# Mutating a nanobody against an ABM domain protein

The target is an ABM domain-containing protein from Gammaproteobacteria. The site combines helices rich in charged side chains with hydrophobic residues on nearby strands and a loop.

Target sequence: MYGFILHAHTRPERAEAFEQLFRAYVEPSRAEPGCVQYHMLRDAADPSQFIFFEVWASREAFAEHTALPHMRAFSERRMDYLQRDFEIREIEMLSA

Starting nanobody (VHH): DVQLVESGGGLVQPGGSLRLSCAASESSFRFHAMAWYRQGPGEQRELVAVITPKGRTDYADSVKGRFTISRDNAKNMVYLLMSNLRPEDTAVYYCNRDAYGPWGQGTQVTVSS

Predicted structure:
Amino acid sequence: MYGFILHAHTRPERAEAFEQLFRAYVEPSRAEPGCVQYHMLRDAADPSQFIFFEVWASREAFAEHTALPHMRAFSERRMDYLQRDFEIREIEMLSA
Amino acid sequence: DVQLVESGGGLVQPGGSLRLSCAASESSFRFHAMAWYRQGPGEQRELVAVITPKGRTDYADSVKGRFTISRDNAKNMVYLLMSNLRPEDTAVYYCNRDAYGPWGQGTQVTVSS
Repeated sequence: MYGFILHAHTRPERAEAFEQLFRAYVEPSRAEPGCVQYHMLRDAADPSQFIFFEVWASREAFAEHTALPHMRAFSERRMDYLQRDFEIREIEMLSA
Repeated sequence: DVQLVESGGGLVQPGGSLRLSCAASESSFRFHAMAWYRQGPGEQRELVAVITPKGRTDYADSVKGRFTISRDNAKNMVYLLMSNLRPEDTAVYYCNRDAYGPWGQGTQVTVSS
């Protein structure tokens, strides 16, 4: 298992575009063979702050996810959406 | 903390070759997808090449047949061999881990006569 919490600090003027883009990725990501959990969240008070809770069967499963064409395309332009780069904290699942 | 250090850039004439290197500081390197991106003057950063943990590769159309990405998991290294360089390949080249991992400072490649 490889799990993490990712914080996306979007530019306020790009927050809606970021949300629309990543909402479209949720179901395809969940359908990937190695995806165990995939949840897109937004801070309840600040609509520009997003959180992703992801669990993958392995680091290799996550590597295959990041190599997909749409993930590579997003990485090319991610700073157009973000005030600062993603903040990622690896986590351990203590419950189901 | 993972650190990525790009090197091997320089000034080269059209038609020349360079090999870029990216050193990773993390022992789990073999489990990550690695990629080279580039950003030309006034341009958006664009993907150049990607290599998966098992060695599957993919390339931007603009570099297919000229560039080769490779990795050495024992040394925690990824490479970009660039051949038949053109002026439009002039850019800062960045190594990247797993698409949204950290960026290094990059290495400048300048192709001019």

All structures and binding outcomes here are computed rather than measured. Numbering is sequential along each chain, with no antibody scheme. Each mutant is made from, and compared with, the baseline: the best design so far.

## D98Y

Is the D98Y mutant predicted to bind worse than the baseline?

Result: Yes, worse. In CDR3, D98 rests against target F62 and T66. The mutant has no reliable pose; tyrosine may be too bulky here.

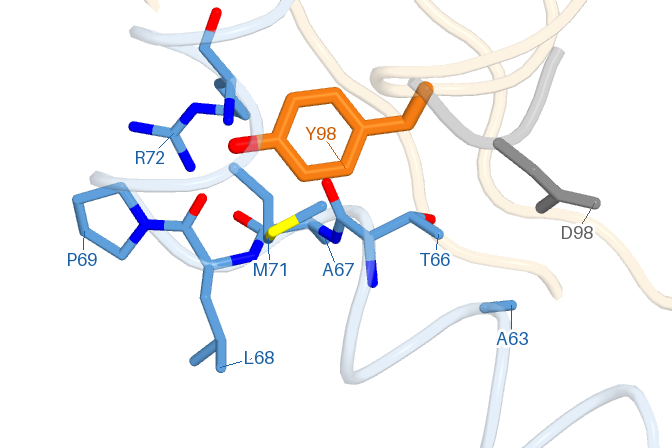
D98Y, overlaid on the earlier pose near target T66 and M71, with the old side chain gray, the new one orange and target residues blue. Only one of the repeated predictions is pictured each time, with dashes for its possible hydrogen bonds; the text goes by what most predictions agree on, which may be fewer bonds.

## Y100N

Does Y100N give better predicted affinity than the baseline has?

Result: No, poorer affinity. Y100 in CDR3 sits among target F4, L6, F62, T66, M71, F86 and I88. Small, polar asparagine probably suits this mostly hydrophobic pocket badly, and the mutant's placement is uncertain.

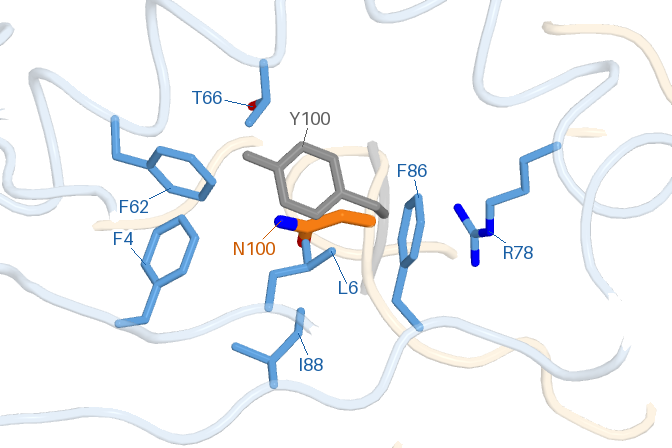
Y100N with target F4, L6, F62 and F86.

## H32R

Say we introduce H32R. Gain, loss, or no real change in predicted binding?

Result: Loss. H32 in CDR1 only grazes target R59 and A63. Arginine may be repelled by R59, though no dependable pose confirms this.

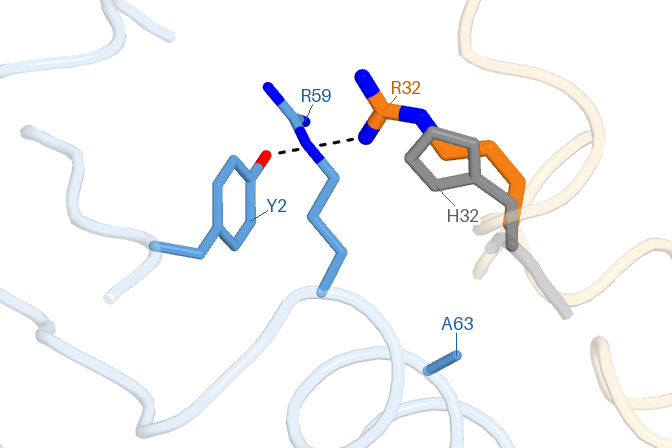
H32R with target Y2, R59 and A63.

## A99P

Is A99P predicted to help, hurt or be neutral?

Result: It hurts. A99 in CDR3 touches target T66, and its backbone hydrogen-bonds to target S75 and R78. The mutant cannot be placed reliably; proline, rigid and lacking an amide hydrogen, may disrupt those bonds.

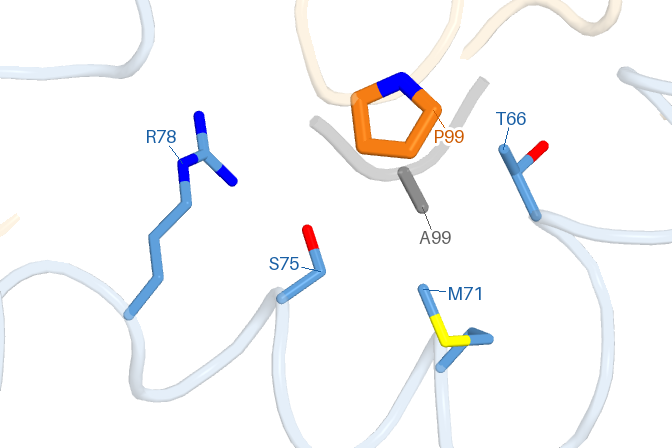
A99P with target T66, S75 and R78.

## F31Q

How does F31Q alter predicted recognition of the target?

Result: Recognition is essentially unchanged. F31 in CDR1 lies against target R59 and E60, while glutamine keeps only R59. The ring seems dispensable, but the baseline retains F31.

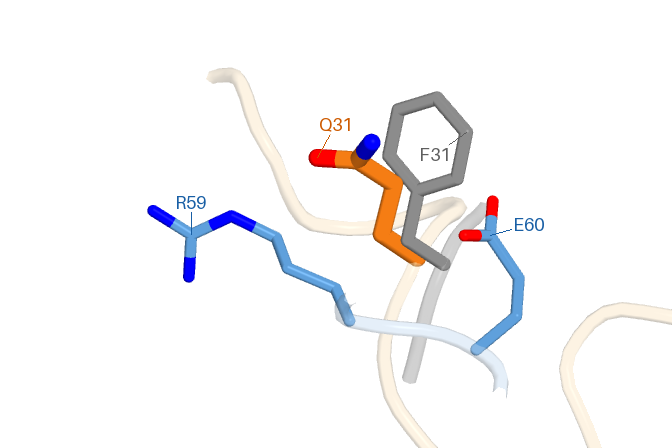
F31Q with target R59 and E60.

## F31Q/V50Y/A99Y

Is F31Q/V50Y/A99Y expected to bind worse than the baseline?

Result: Yes, worse. V50 in CDR2 meets target R72, and A99 lies against target T66. The mutant's pose is unresolved. Since F31Q alone is tolerated, crowding by one or both tyrosines is plausible.

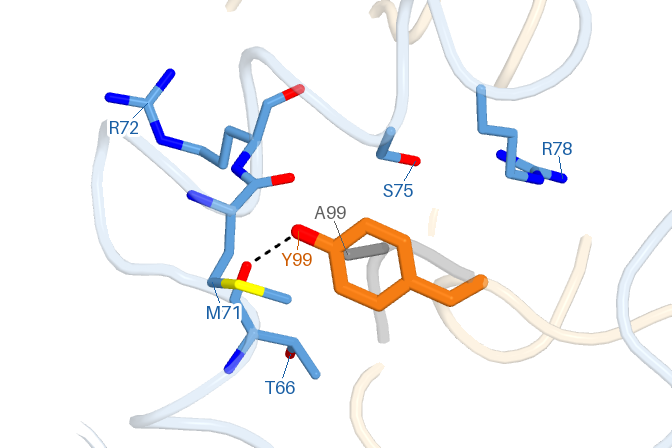
A99Y with target T66, S75 and R78.

## V50L

Does V50L give the nanobody better computed affinity?

Result: Yes, far better, and it becomes the baseline. Leucine keeps the contact with target R72 and also reaches target A67, probably filling a gap valine leaves. Elsewhere, binder S28 and H32 settle against target R59 and binder P102 against target D85, while binder A99 leaves target T66.

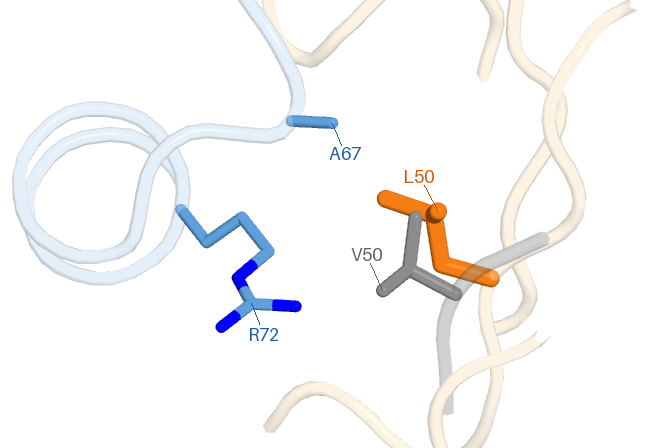
V50L with target A67 and R72.

## A99E

Suppose we make A99E. Gain, loss, or no real change in modelled binding?

Result: A large loss. A99's backbone bonds to target S75 and R78, whereas the mutant finds no convincing pose. Long, charged glutamate may not fit so close to the helix.

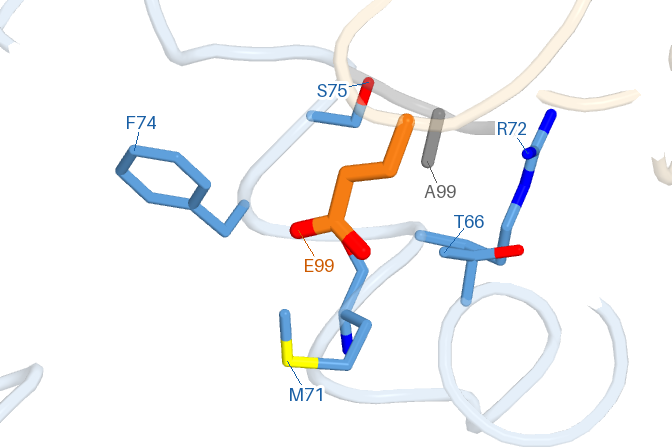
A99E with target T66, M71 and S75.

## A99G

How does A99G rate in prediction: helpful, harmful or neutral?

Result: Very harmful. Glycine merely brushes target S75 and R78, losing the backbone bonds. Binder S28, H32 and P102 also lose their packing, although Y100 gains target I88. Glycine's flexibility may loosen a loop shape that alanine holds.

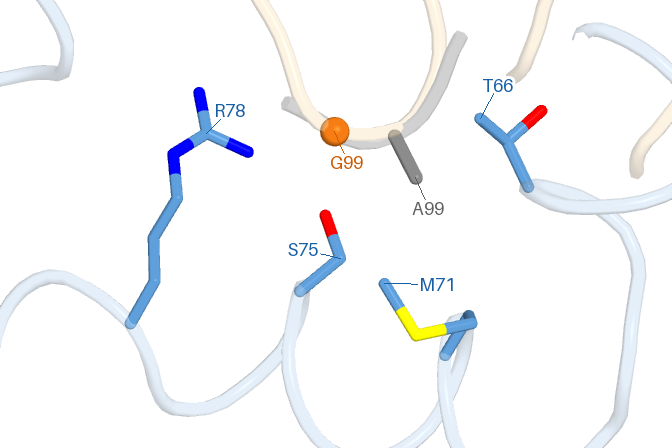
A99G with target S75 and R78.

## S28T

How does S28T change modelled recognition?

Result: Recognition improves, and T28 joins the baseline. Both side chains at this CDR1 position lean on target R59. Threonine's extra methyl might give a snugger fit, but the contacts do not explain the gain.

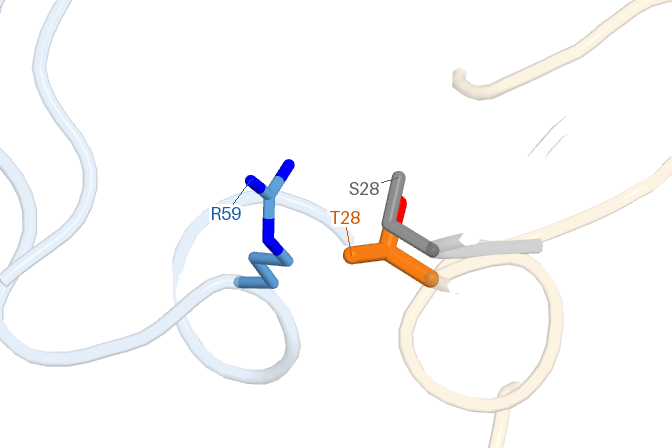
S28T with target R59.

## F31M/G101R/P102Y

Is F31M/G101R/P102Y a worse predicted binder than the baseline?

Result: Yes, far worse. In the baseline, F31 touches target R59 and E60, G101's backbone bonds to target R78, and P102 meets target D85. Arginine beside R78 could be repelled, but the pose is uncertain and no mutation can be singled out.

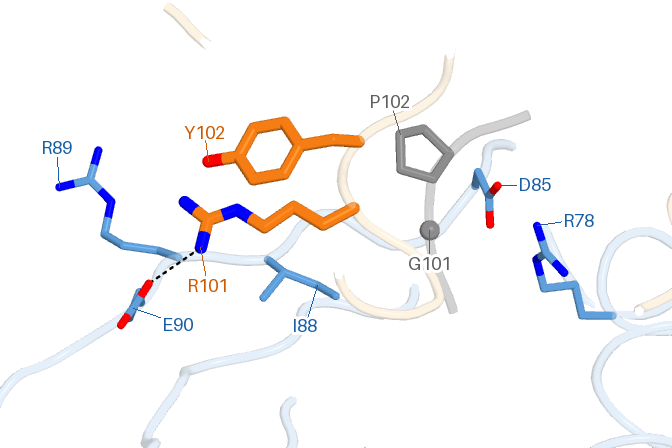
G101R/P102Y with target R78, D85 and I88.

## H32R with T28 and L50

Does H32R improve predicted affinity on this baseline?

Result: No, affinity is poorer. H32 now contacts target Y2 and R59, hydrogen-bonding to the latter. Arginine instead puts a positive charge near R59, probably causing repulsion, and binder R97 loses its hydrogen bond to target Y2.

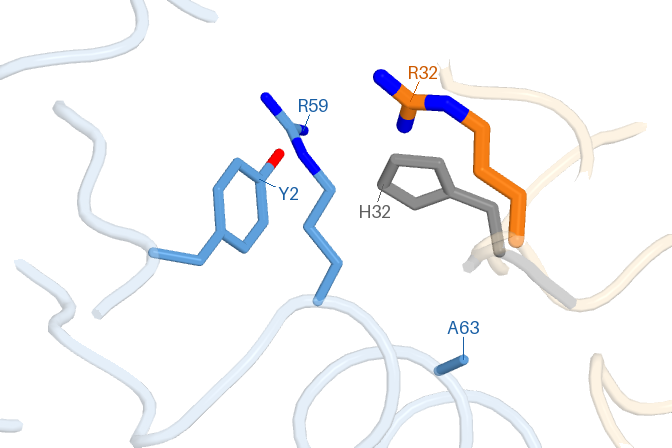
H32R beside target Y2, R59 and A63.

## R56Y/N96K/P102I

Say we introduce R56Y/N96K/P102I. Gain, loss, or no real change in expected binding?

Result: A large loss. R56 in CDR2 forms a salt bridge with target E64, N96 in CDR3 grazes target R78, and P102 touches target D85. No trustworthy pose emerges. Removing the bridge and placing lysine near R78 are both plausible costs, neither isolated.

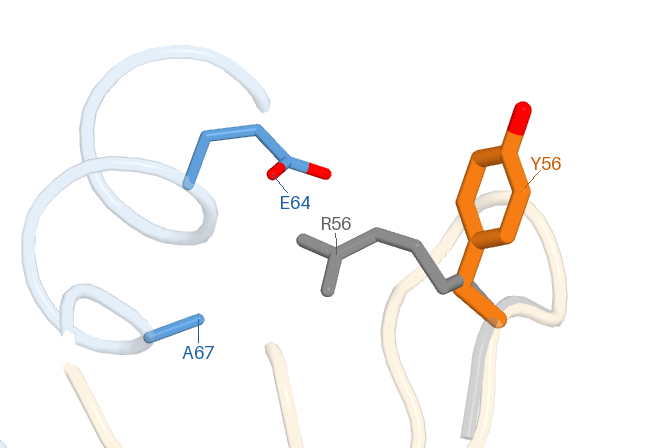
R56Y, overlaid on the earlier pose, with target E64 and A67.

## N96D

Does N96D help, hurt or leave predicted binding alone?

Result: It is neutral, and the baseline stays. Aspartate turns a glancing contact with target R78 into a salt bridge, and binder Y100 gains target I88. Losses may offset this: binder L50, R97 and A99 give up contacts with target A67, Y2 and S75, respectively.

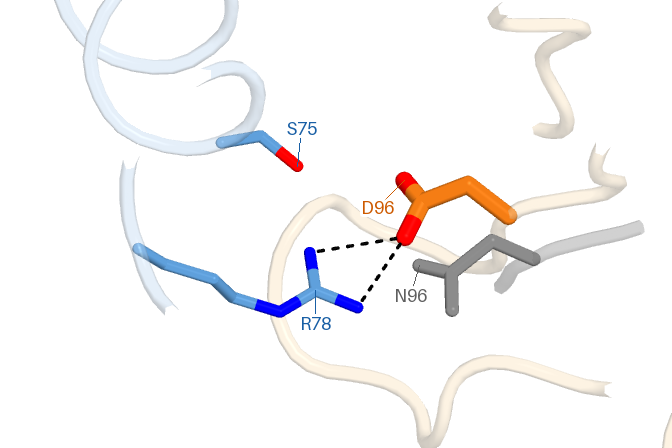
N96D with target S75 and R78.

## H32Y/A33S/T52V

How does H32Y/A33S/T52V alter computed recognition?

Result: Recognition worsens greatly. Y32 keeps target R59 but loses target Y2, S33 still meets target A63, and position 52 in CDR2 remains peripheral. Binder T28, L50 and R97 lose contacts, though Q44 gains a hydrogen bond to target R77. The nanobody may shift, but no single mutation is shown responsible.

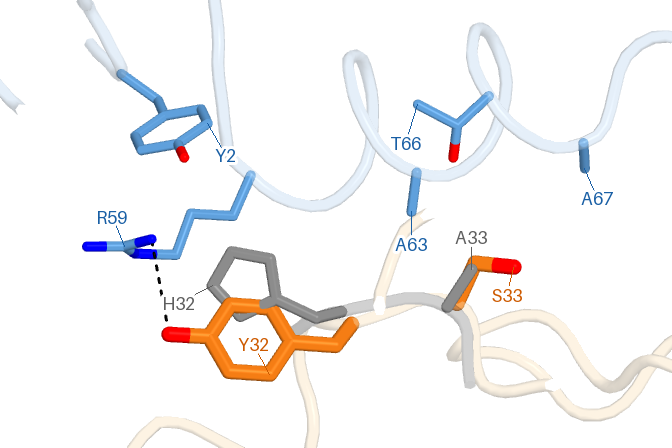
H32Y/A33S with target Y2, R59 and A63.

## N96D/Y100I/G101T

Is N96D/Y100I/G101T predicted to bind worse than the baseline?

Result: No, better, and all three mutations carry forward. I100 keeps target L6, F62 and F86 and adds F4 and I88, giving up M71 and a backbone bond to R78. T101 preserves its own backbone bond to target R78, which D96 only skims. Binder D98 gains a hydrogen bond to target T66; at target S75, binder W103 gains packing and Y37 loses a hydrogen bond. Branched isoleucine may fit the pocket well, but credit belongs to the combination.

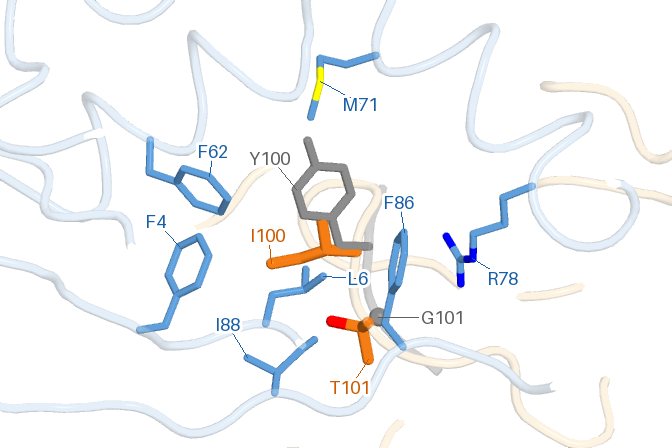
Y100I/G101T with target F4, F62, R78 and I88.

## H32R with D96, I100 and T101

Does H32R give better modelled affinity in this setting?

Result: No, poorer affinity. Arginine hydrogen-bonds to target Y2 and forms a salt bridge with target E90, but trades histidine's bond to target R59 for likely repulsion. Binder D98 also loses its hold on target T66, which A99 now touches.

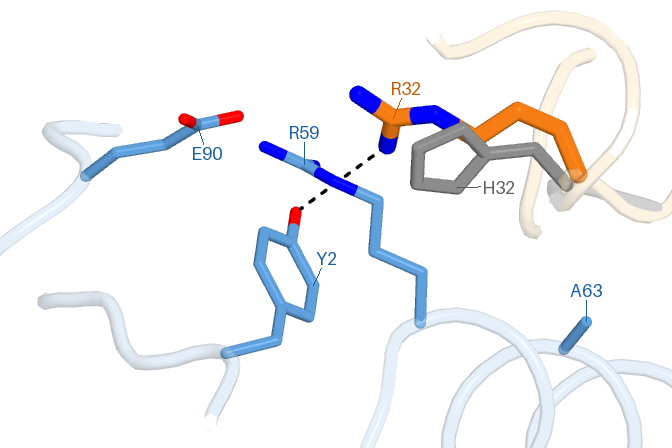
H32R with target Y2, R59 and E90.

## T52V

Suppose we make T52V alone. Gain, loss, or no real change in predicted binding?

Result: No real change, so T52 stays. Threonine and the similarly sized valine both scarcely reach target E64 and A67. This suggests that the H32Y/A33S/T52V loss owes more to its CDR1 mutations, although the baseline differs.

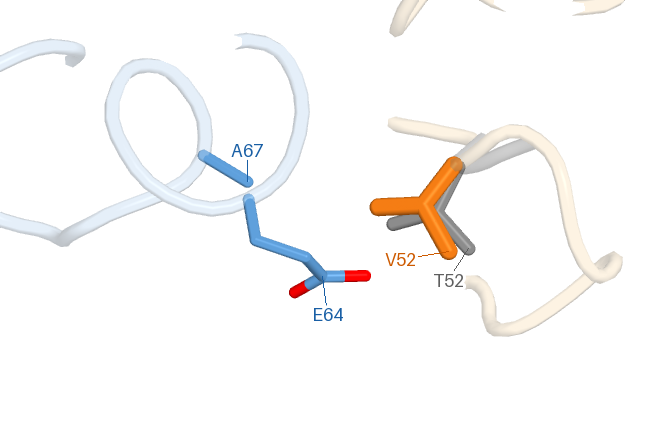
T52V with target E64 and A67.

## The resulting design

The best design carries S28T/V50L/N96D/Y100I/G101T. It is predicted to bind far better than the start, with a confidently modelled interface.

Final sequence: DVQLVESGGGLVQPGGSLRLSCAASESTFRFHAMAWYRQGPGEQRELVALITPKGRTDYADSVKGRFTISRDNAKNMVYLLMSNLRPEDTAVYYCDRDAITPWGQGTQVTVSS

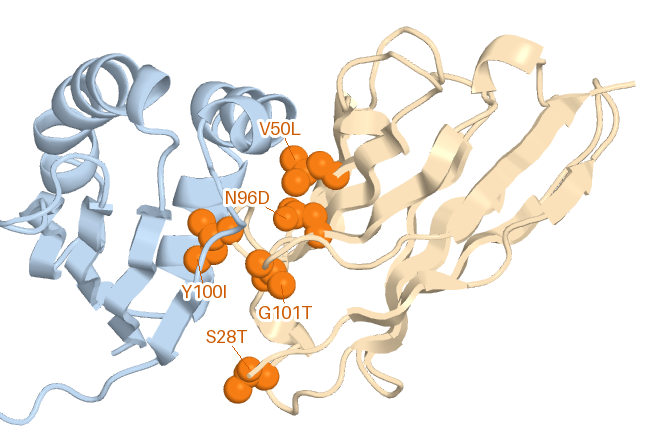
The whole final complex, with the target pale blue, the binder pale orange and side chains that differ from the start as orange spheres.

## What does this target want from a binder?

The predictions favor a sizeable hydrophobic side chain at binder position 100, facing target F4, L6, F62, F86 and I88. They favor alanine at 99, whose backbone bonds to target S75 and R78, and aspartate at 98 against target F62 and T66. Position 101 accepts glycine or threonine, both keeping a backbone bond to target R78.

In CDR2, leucine at 50, spanning target A67 and R72, gives the clearest predicted gain from a single mutation, and R56 pairs with target E64. In CDR1, threonine at 28 and histidine at 32 suit the surface around target R59. Positions 31 and 52 tolerate glutamine and valine, respectively.

The predictions disfavor arginine at 32 on every baseline tried, tyrosine at 98, asparagine at 100 and every tested replacement of A99. Positive charge near target R78 also looks risky, though that evidence comes only from combined mutations.